The binder covers a patch of the Bacillota Veg protein made of β-strands, neighbouring loops and a little helix, where tyrosines, serines and aliphatic side chains lie among charged ones.

Target sequence: MASRNPLDGKNQLQEIRKNIEGYVGQKIVLKANKGRKKTTVREGILEETYPSIFIVRIDGKFDDSVRRVSYSYSDILTETVEITICNDGEETRVS

Starting minibinder, 93 residues: DLYMERMKEISKSILEEVLRELGFENAKVSIEERDSPFLFLVNLDPEDEDGPVIFLAVRGDVVEIFPHRGEPENEENEEAIRNLFIEKLKKYQ

The predicted pose of the binder on its target:
Amino acid sequence: MASRNPLDGKNQLQEIRKNIEGYVGQKIVLKANKGRKKTTVREGILEETYPSIFIVRIDGKFDDSVRRVSYSYSDILTETVEITICNDGEETRVS
Amino acid sequence: DLYMERMKEISKSILEEVLRELGFENAKVSIEERDSPFLFLVNLDPEDEDGPVIFLAVRGDVVEIFPHRGEPENEENEEAIRNLFIEKLKKYQ
Repeated sequence: MASRNPLDGKNQLQEIRKNIEGYVGQKIVLKANKGRKKTTVREGILEETYPSIFIVRIDGKFDDSVRRVSYSYSDILTETVEITICNDGEETRVS
Repeated sequence: DLYMERMKEISKSILEEVLRELGFENAKVSIEERDSPFLFLVNLDPEDEDGPVIFLAVRGDVVEIFPHRGEPENEENEEAIRNLFIEKLKKYQ
């Protein structure tokens, strides 16, 4: 990401938000780095959006438990989190 | 609206009190959303870039906490923060 104006960054965040809002209800794959520790990959359903974060419902494989986890649009913008939308065999990376 | 701004300030103050009572004296609270719901970012250890972060959303009388990026080590803190915050918030309502 390159921005010379703080308003350009806010516009980019709003575009990411609009894209994410369009995929509510769909299966997604999230790849997240935890700084120096490890990269995690998770599958879930994009369940709900807030102005600054979105909520992913992640199902447990063995106990049928459900977790709701937040991610921010700024994490997408900075590529700290990579999100891929899965639509019946098609995958679209959101950026 | 003056009522919403006051409720936001009260909610932030309550959350800061909760964090102090639970031993997170260095925690930082910032307001990420100004409208409904109120969304608070809570950085439990600001000096650690990989430190635990949670989001707390207030939607009328409903309070939800979301672990940021789903880190498991926050679950006890999340529940304690949520429960104590709800308890204190009810006294203002």

All structures and binding outcomes here come from computation, not measurement. Each trial makes replacements in the best design so far and is compared with it.

## Trial 1

What happens with R to P at position 59 and E to Q at position 71?

Prediction: The pair is expected to reduce affinity and is dropped. Neither this variant nor the start has a reliable placement on the target, so contacts offer no explanation. Proline may disturb the binder's third strand, but the loop replacement at 71 could also matter.

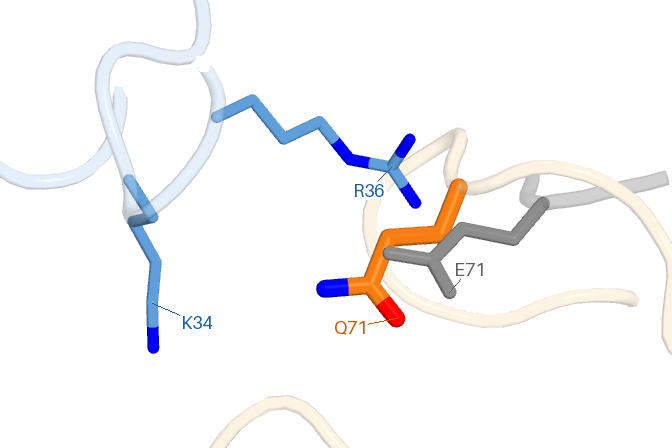
E to Q at position 71, with the old side chain gray, the new one orange, and target K34 and R36 blue. These views use one predicted model apiece and draw its polar contacts as dashes; the description keeps to bonds found in a majority of the models.

## Trial 2

How does R to H at position 59 fare with G to V at position 70?

Prediction: These replacements are expected to reduce affinity, so the start is retained. There are no trustworthy contacts to compare, though valine may restrict a loop that glycine leaves flexible.

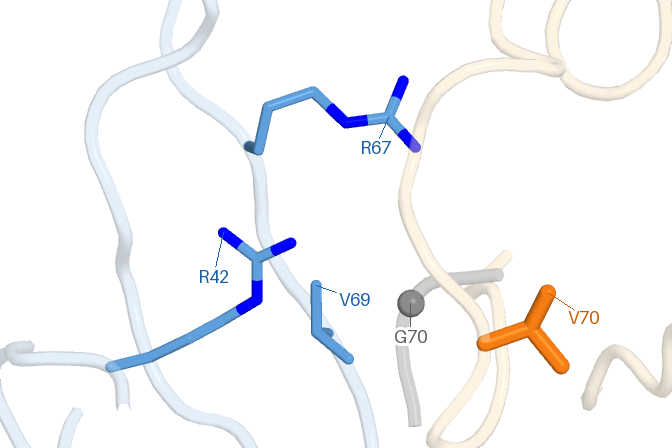
G to V at position 70, with target R42, R67 and V69.

## Trial 3

What about E to V at position 33 and P to H at position 67?

Prediction: Reduced affinity is expected, and neither is kept. The binder's first strand loses a charge and a loop loses its rigid proline, but the binding geometry is too uncertain to supply a cause.

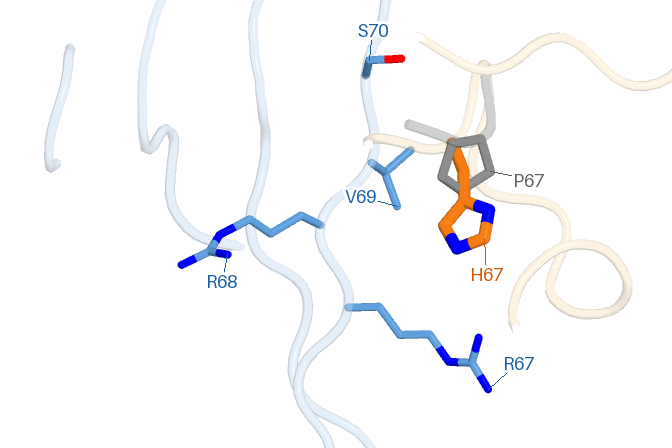
P to H at position 67, with target R67, R68, V69 and S70.

## Trial 4

What follows from E to I at position 33 and F to D at position 66?

Prediction: Together they are expected to reduce affinity, and both are discarded. Trading an aromatic ring for a charge on the binder's fourth strand may be costly, although no dependable contacts show this.

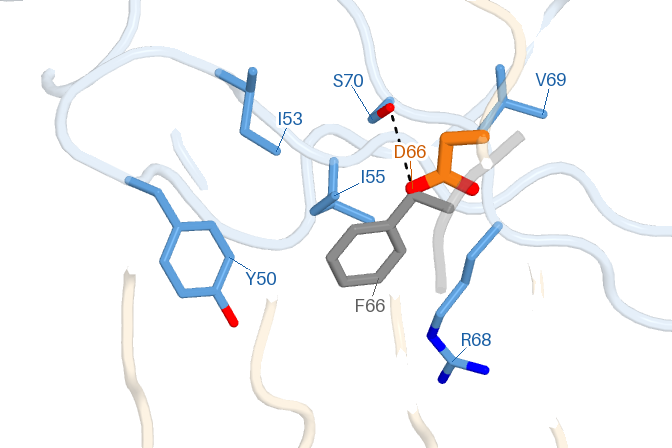
F to D at position 66, with target Y50, I55, R68 and V69.

## Trial 5

What does E to W at position 33 do alone?

Prediction: Tryptophan on this first-strand site is expected to reduce affinity, for reasons the uncertain docking leaves open. The start remains the best design so far.

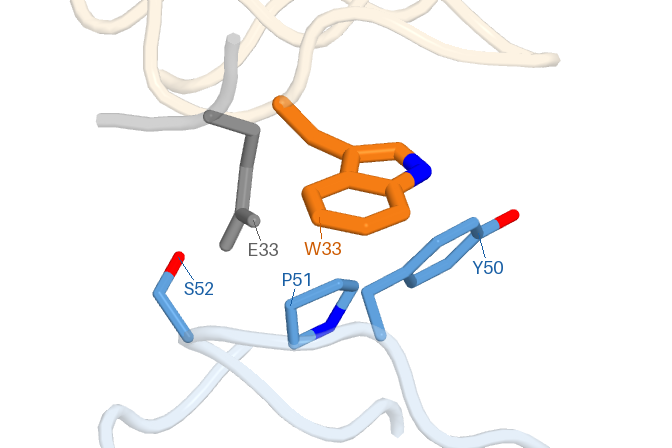
E to W at position 33, with target Y50, P51 and S52.

## Trial 6

How do E to D at position 32 and F to T at position 55 fare?

Prediction: They are expected to enhance affinity greatly, and both carry forward. The binder now has a credible placement: D32 on its first strand grazes target S52, and T55 on its third hydrogen-bonds to target S70. A polar side chain may suit that serine better than phenylalanine does, but neither replacement is tested alone.

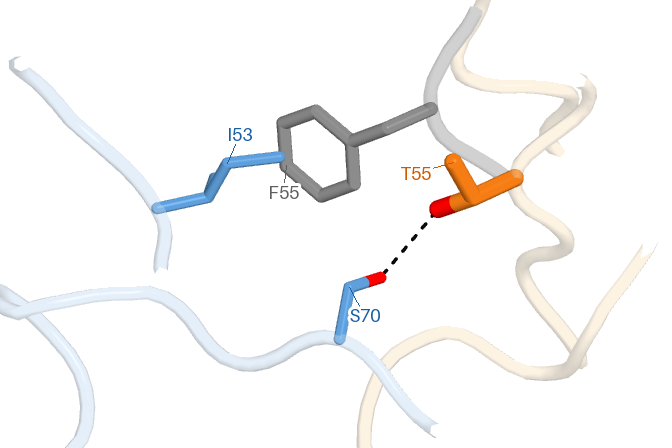
F to T at position 55, with target I53 and S70.

## Trial 7

What comes of D to W at position 50 and P to Y at position 67?

Prediction: A large reduction in affinity is expected, so both are dropped. Beforehand, binder loop residue D50 rests against target K34 and K37, and binder P67 shares a backbone hydrogen bond with target S70. Afterwards, docking is uncertain, perhaps through loss of the complementary charge, proline's backbone restraint, or both.

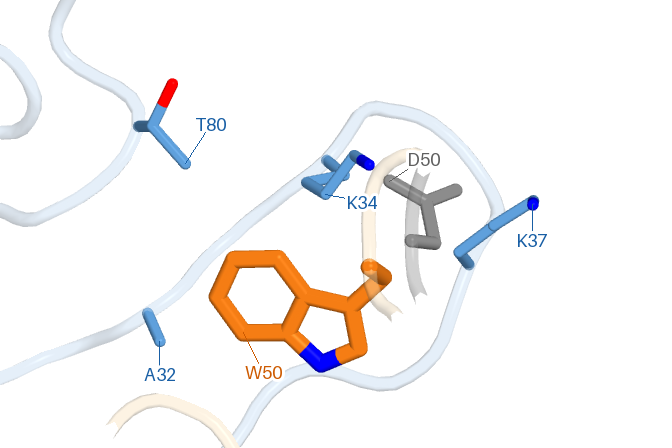
D to W at position 50, with target A32, K34, K37 and T80.

## Trial 8

And F to M at position 66 with P to R at position 67?

Prediction: This combination is expected to reduce affinity sharply and is set aside. Binder F66 had nestled against target I55, R68, V69 and S70, beside the backbone bond from binder P67. The variant has no reliable placement, suggesting that two flexible side chains cannot preserve this arrangement.

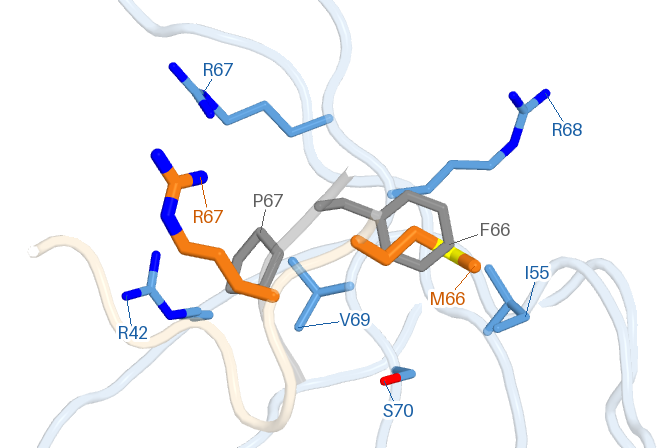
F to M at position 66 and P to R at position 67, with target I55, R68, V69 and S70.

## Trial 9

What is the effect of T to H at position 55?

Prediction: Histidine is expected to enhance affinity and is kept. It retains the hydrogen bond to target S70 and adds packing against target I53 and S70, so a ring that also hydrogen-bonds seems to suit this site. Elsewhere, binder F66 gains contact with target Y50, while binder D50 and H68 lose their packing against target K37 and S70, respectively.

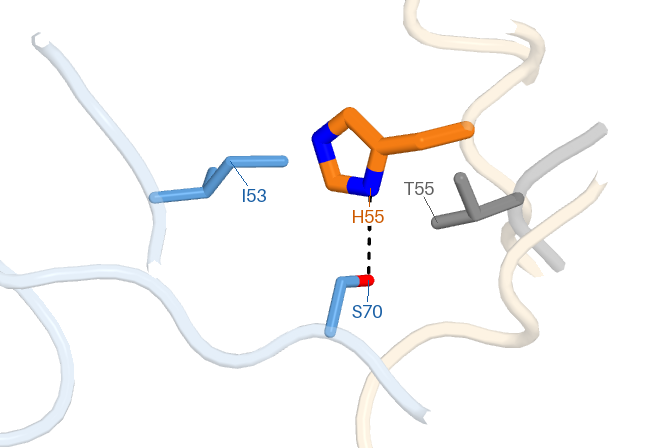
T to H at position 55, with target I53 and S70.

## Trial 10

How does F to Q at position 66 compare?

Prediction: Greatly reduced affinity is expected, so phenylalanine stays. Its ring lies against target Y50, I55, R68, V69 and S70, whereas the glutamine variant cannot be placed with confidence. A polar amide probably substitutes poorly for that broad nonpolar surface.

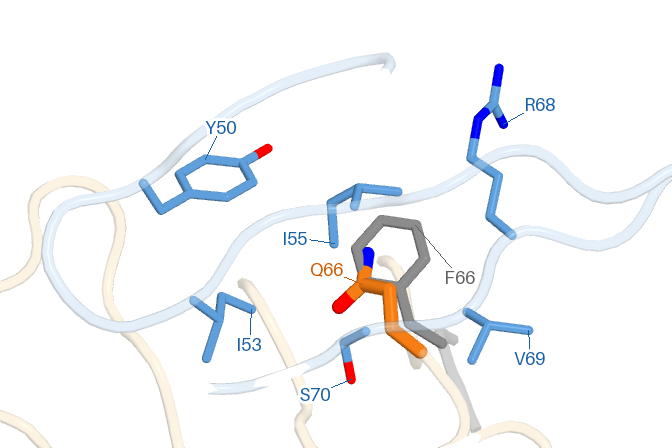
F to Q at position 66, with target Y50, I55, R68, V69 and S70.

## Trial 11

What happens with H to F at position 68?

Prediction: This loop replacement is expected to enhance affinity and carries forward. Histidine hydrogen-bonds to target S70 and D75 and touches Y71. Phenylalanine gives up those bonds but lies across target S70, Y71 and S72, and the broader packing apparently outweighs the loss.

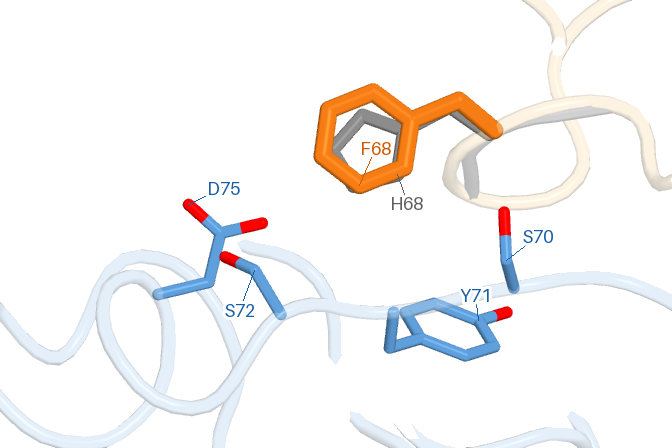
H to F at position 68, with target S70, Y71, S72 and D75.

## Trial 12

What does F to D at position 66 do by itself?

Prediction: It is expected to reduce affinity severely and is discarded. The ring's contacts with target Y50, I55 and R68 through S70 give way to uncertain docking. Aspartate is probably too small and polar for this patch, even with target R68 nearby.

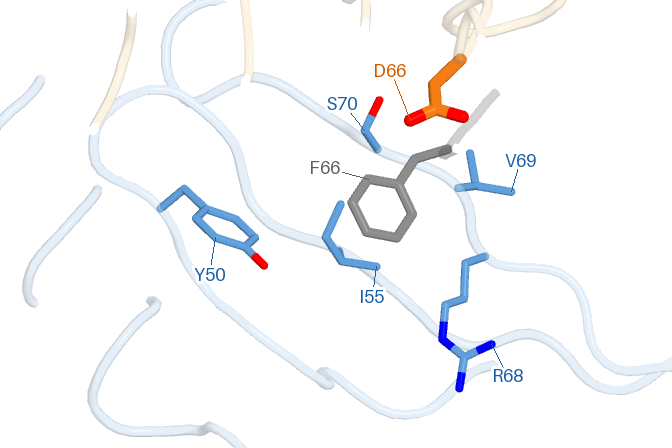
F to D at position 66, with target Y50, I55, R68, V69 and S70.

## Trial 13

What about F to E at position 66 and F to D at position 68?

Prediction: The pair is expected to reduce affinity greatly, so both rings stay. Between them they cover target Y50, I55 and R68 through S72, and with two acids instead no convincing complex emerges. Burying charges here is probably costly, though each replacement's share is unknown.

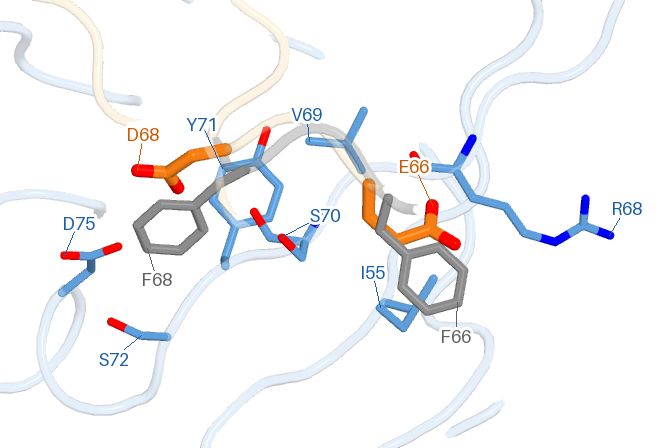
F to E at position 66 and F to D at position 68, with target I55 and R68 through S72.

## Trial 14

How does F to Y at position 68 fare?

Prediction: Affinity is expected to stay about the same, and binder F68 is retained. Tyrosine still contacts target Y71 but trades packing against target S70 and S72 for hydrogen bonds to S72 and D75. Binder F66 and E73 also lose contact with target V69 and R67, respectively. Gains and losses seem to cancel.

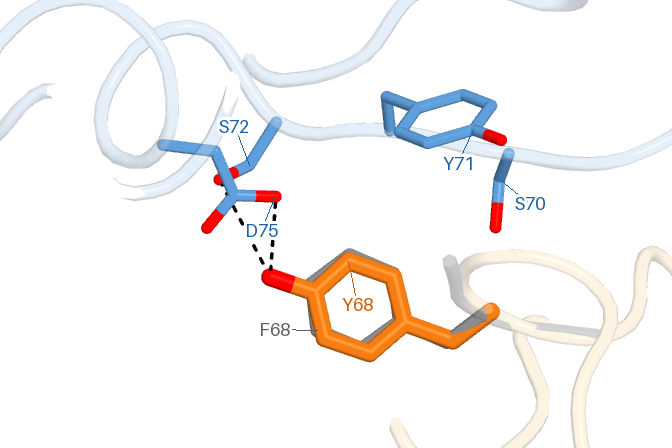
F to Y at position 68, with target S70, Y71, S72 and D75.

## Trial 15

What follows from D to E at position 32 and P to D at position 37?

Prediction: Enhanced affinity is expected, and both are kept. Where binder D32 only brushes target S52, the restored, longer glutamate lies against P51 and S52 and hydrogen-bonds to that serine's side chain and backbone. Binder loop residue P37 has no lasting contact, whereas D37 touches and hydrogen-bonds to target Y50.

The binder also shifts. Its R34 gains a salt bridge to target E48 and hydrogen bonds to Y50 and the T49 backbone, while its D35 releases target S52. The benefit may come from this whole polar network, and neither replacement can take sole credit.

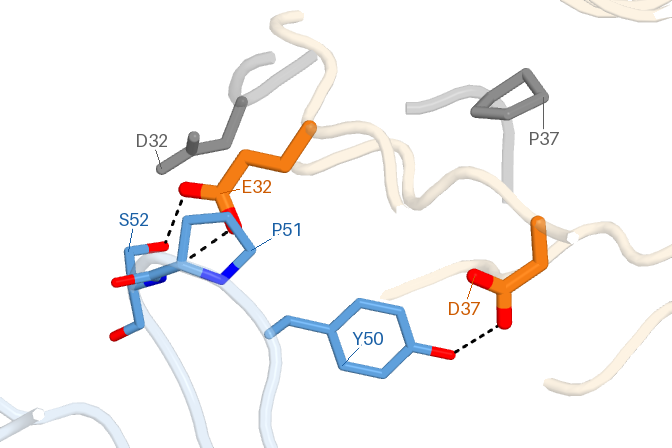
D to E at position 32 and P to D at position 37, with target Y50, P51 and S52 and the old binder laid onto the new pose.

## Trial 16

What is the effect of R to F at position 34?

Prediction: The replacement is expected to reduce affinity, so arginine stays in this loop. Phenylalanine rests against target P51 but cannot reproduce arginine's salt bridge to target E48 or its hydrogen bonds to T49 and Y50. Binder positions 34, 37 and 66 all lose packing against target Y50, which probably adds to the cost.

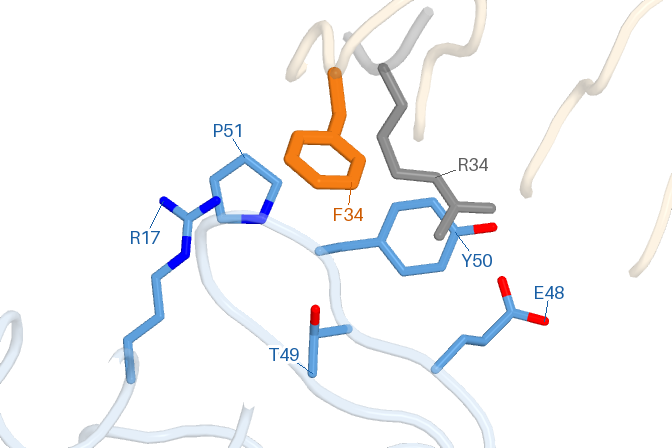
R to F at position 34, with target E48, T49, Y50 and P51.

## Trial 17

How does E to D at position 71 compare?

Prediction: Aspartate is expected to reduce affinity and is not kept. The shorter acid forms its salt bridge with target R36 instead of K37, and target Y50 loses a hydrogen bond from binder R34 and packing from binder F66. Reach appears to matter here, perhaps by affecting how the whole binder sits.

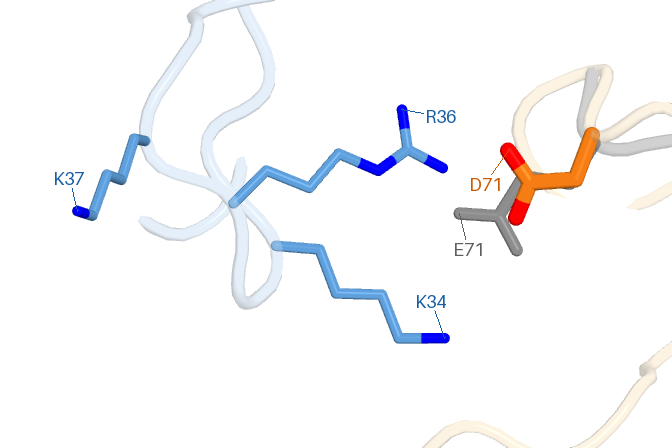
E to D at position 71, with target K34, R36 and K37.

## What the target wants

The best design overall comes from trial 15 and has a confidently modelled interface. Its net replacements are P to D at position 37, F to H at position 55 and H to F at position 68, together expected to enhance affinity greatly over the start.

Final sequence: DLYMERMKEISKSILEEVLRELGFENAKVSIEERDSDFLFLVNLDPEDEDGPVIHLAVRGDVVEIFPFRGEPENEENEEAIRNLFIEKLKKYQ

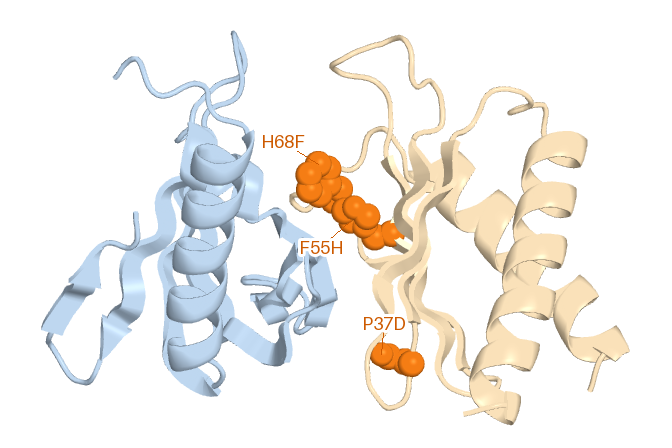
The final complex, with the target pale blue, the binder pale orange and side chains that differ from the start as orange spheres.

The predictions favor an aromatic centre on the binder: phenylalanine at 66 against target Y50, I55 and V69, phenylalanine or tyrosine at 68 against target Y71, and histidine at 55 to touch target I53 and hydrogen-bond to S70. Binder P67 and R69 add backbone hydrogen bonds to that same serine.

Around this centre, they favor charged side chains of suitable length. Binder E32, R34 and D37 engage the target stretch from E48 to S52, while binder E64 pairs with target R68, binder R69 with target D75, and binder E71 and E73 with target K37. They disfavor polar or acidic replacements at binder position 66, phenylalanine at 34 and a shorter acid at 71. Replacing binder P67 also looks risky, though it is only tested alongside other changes.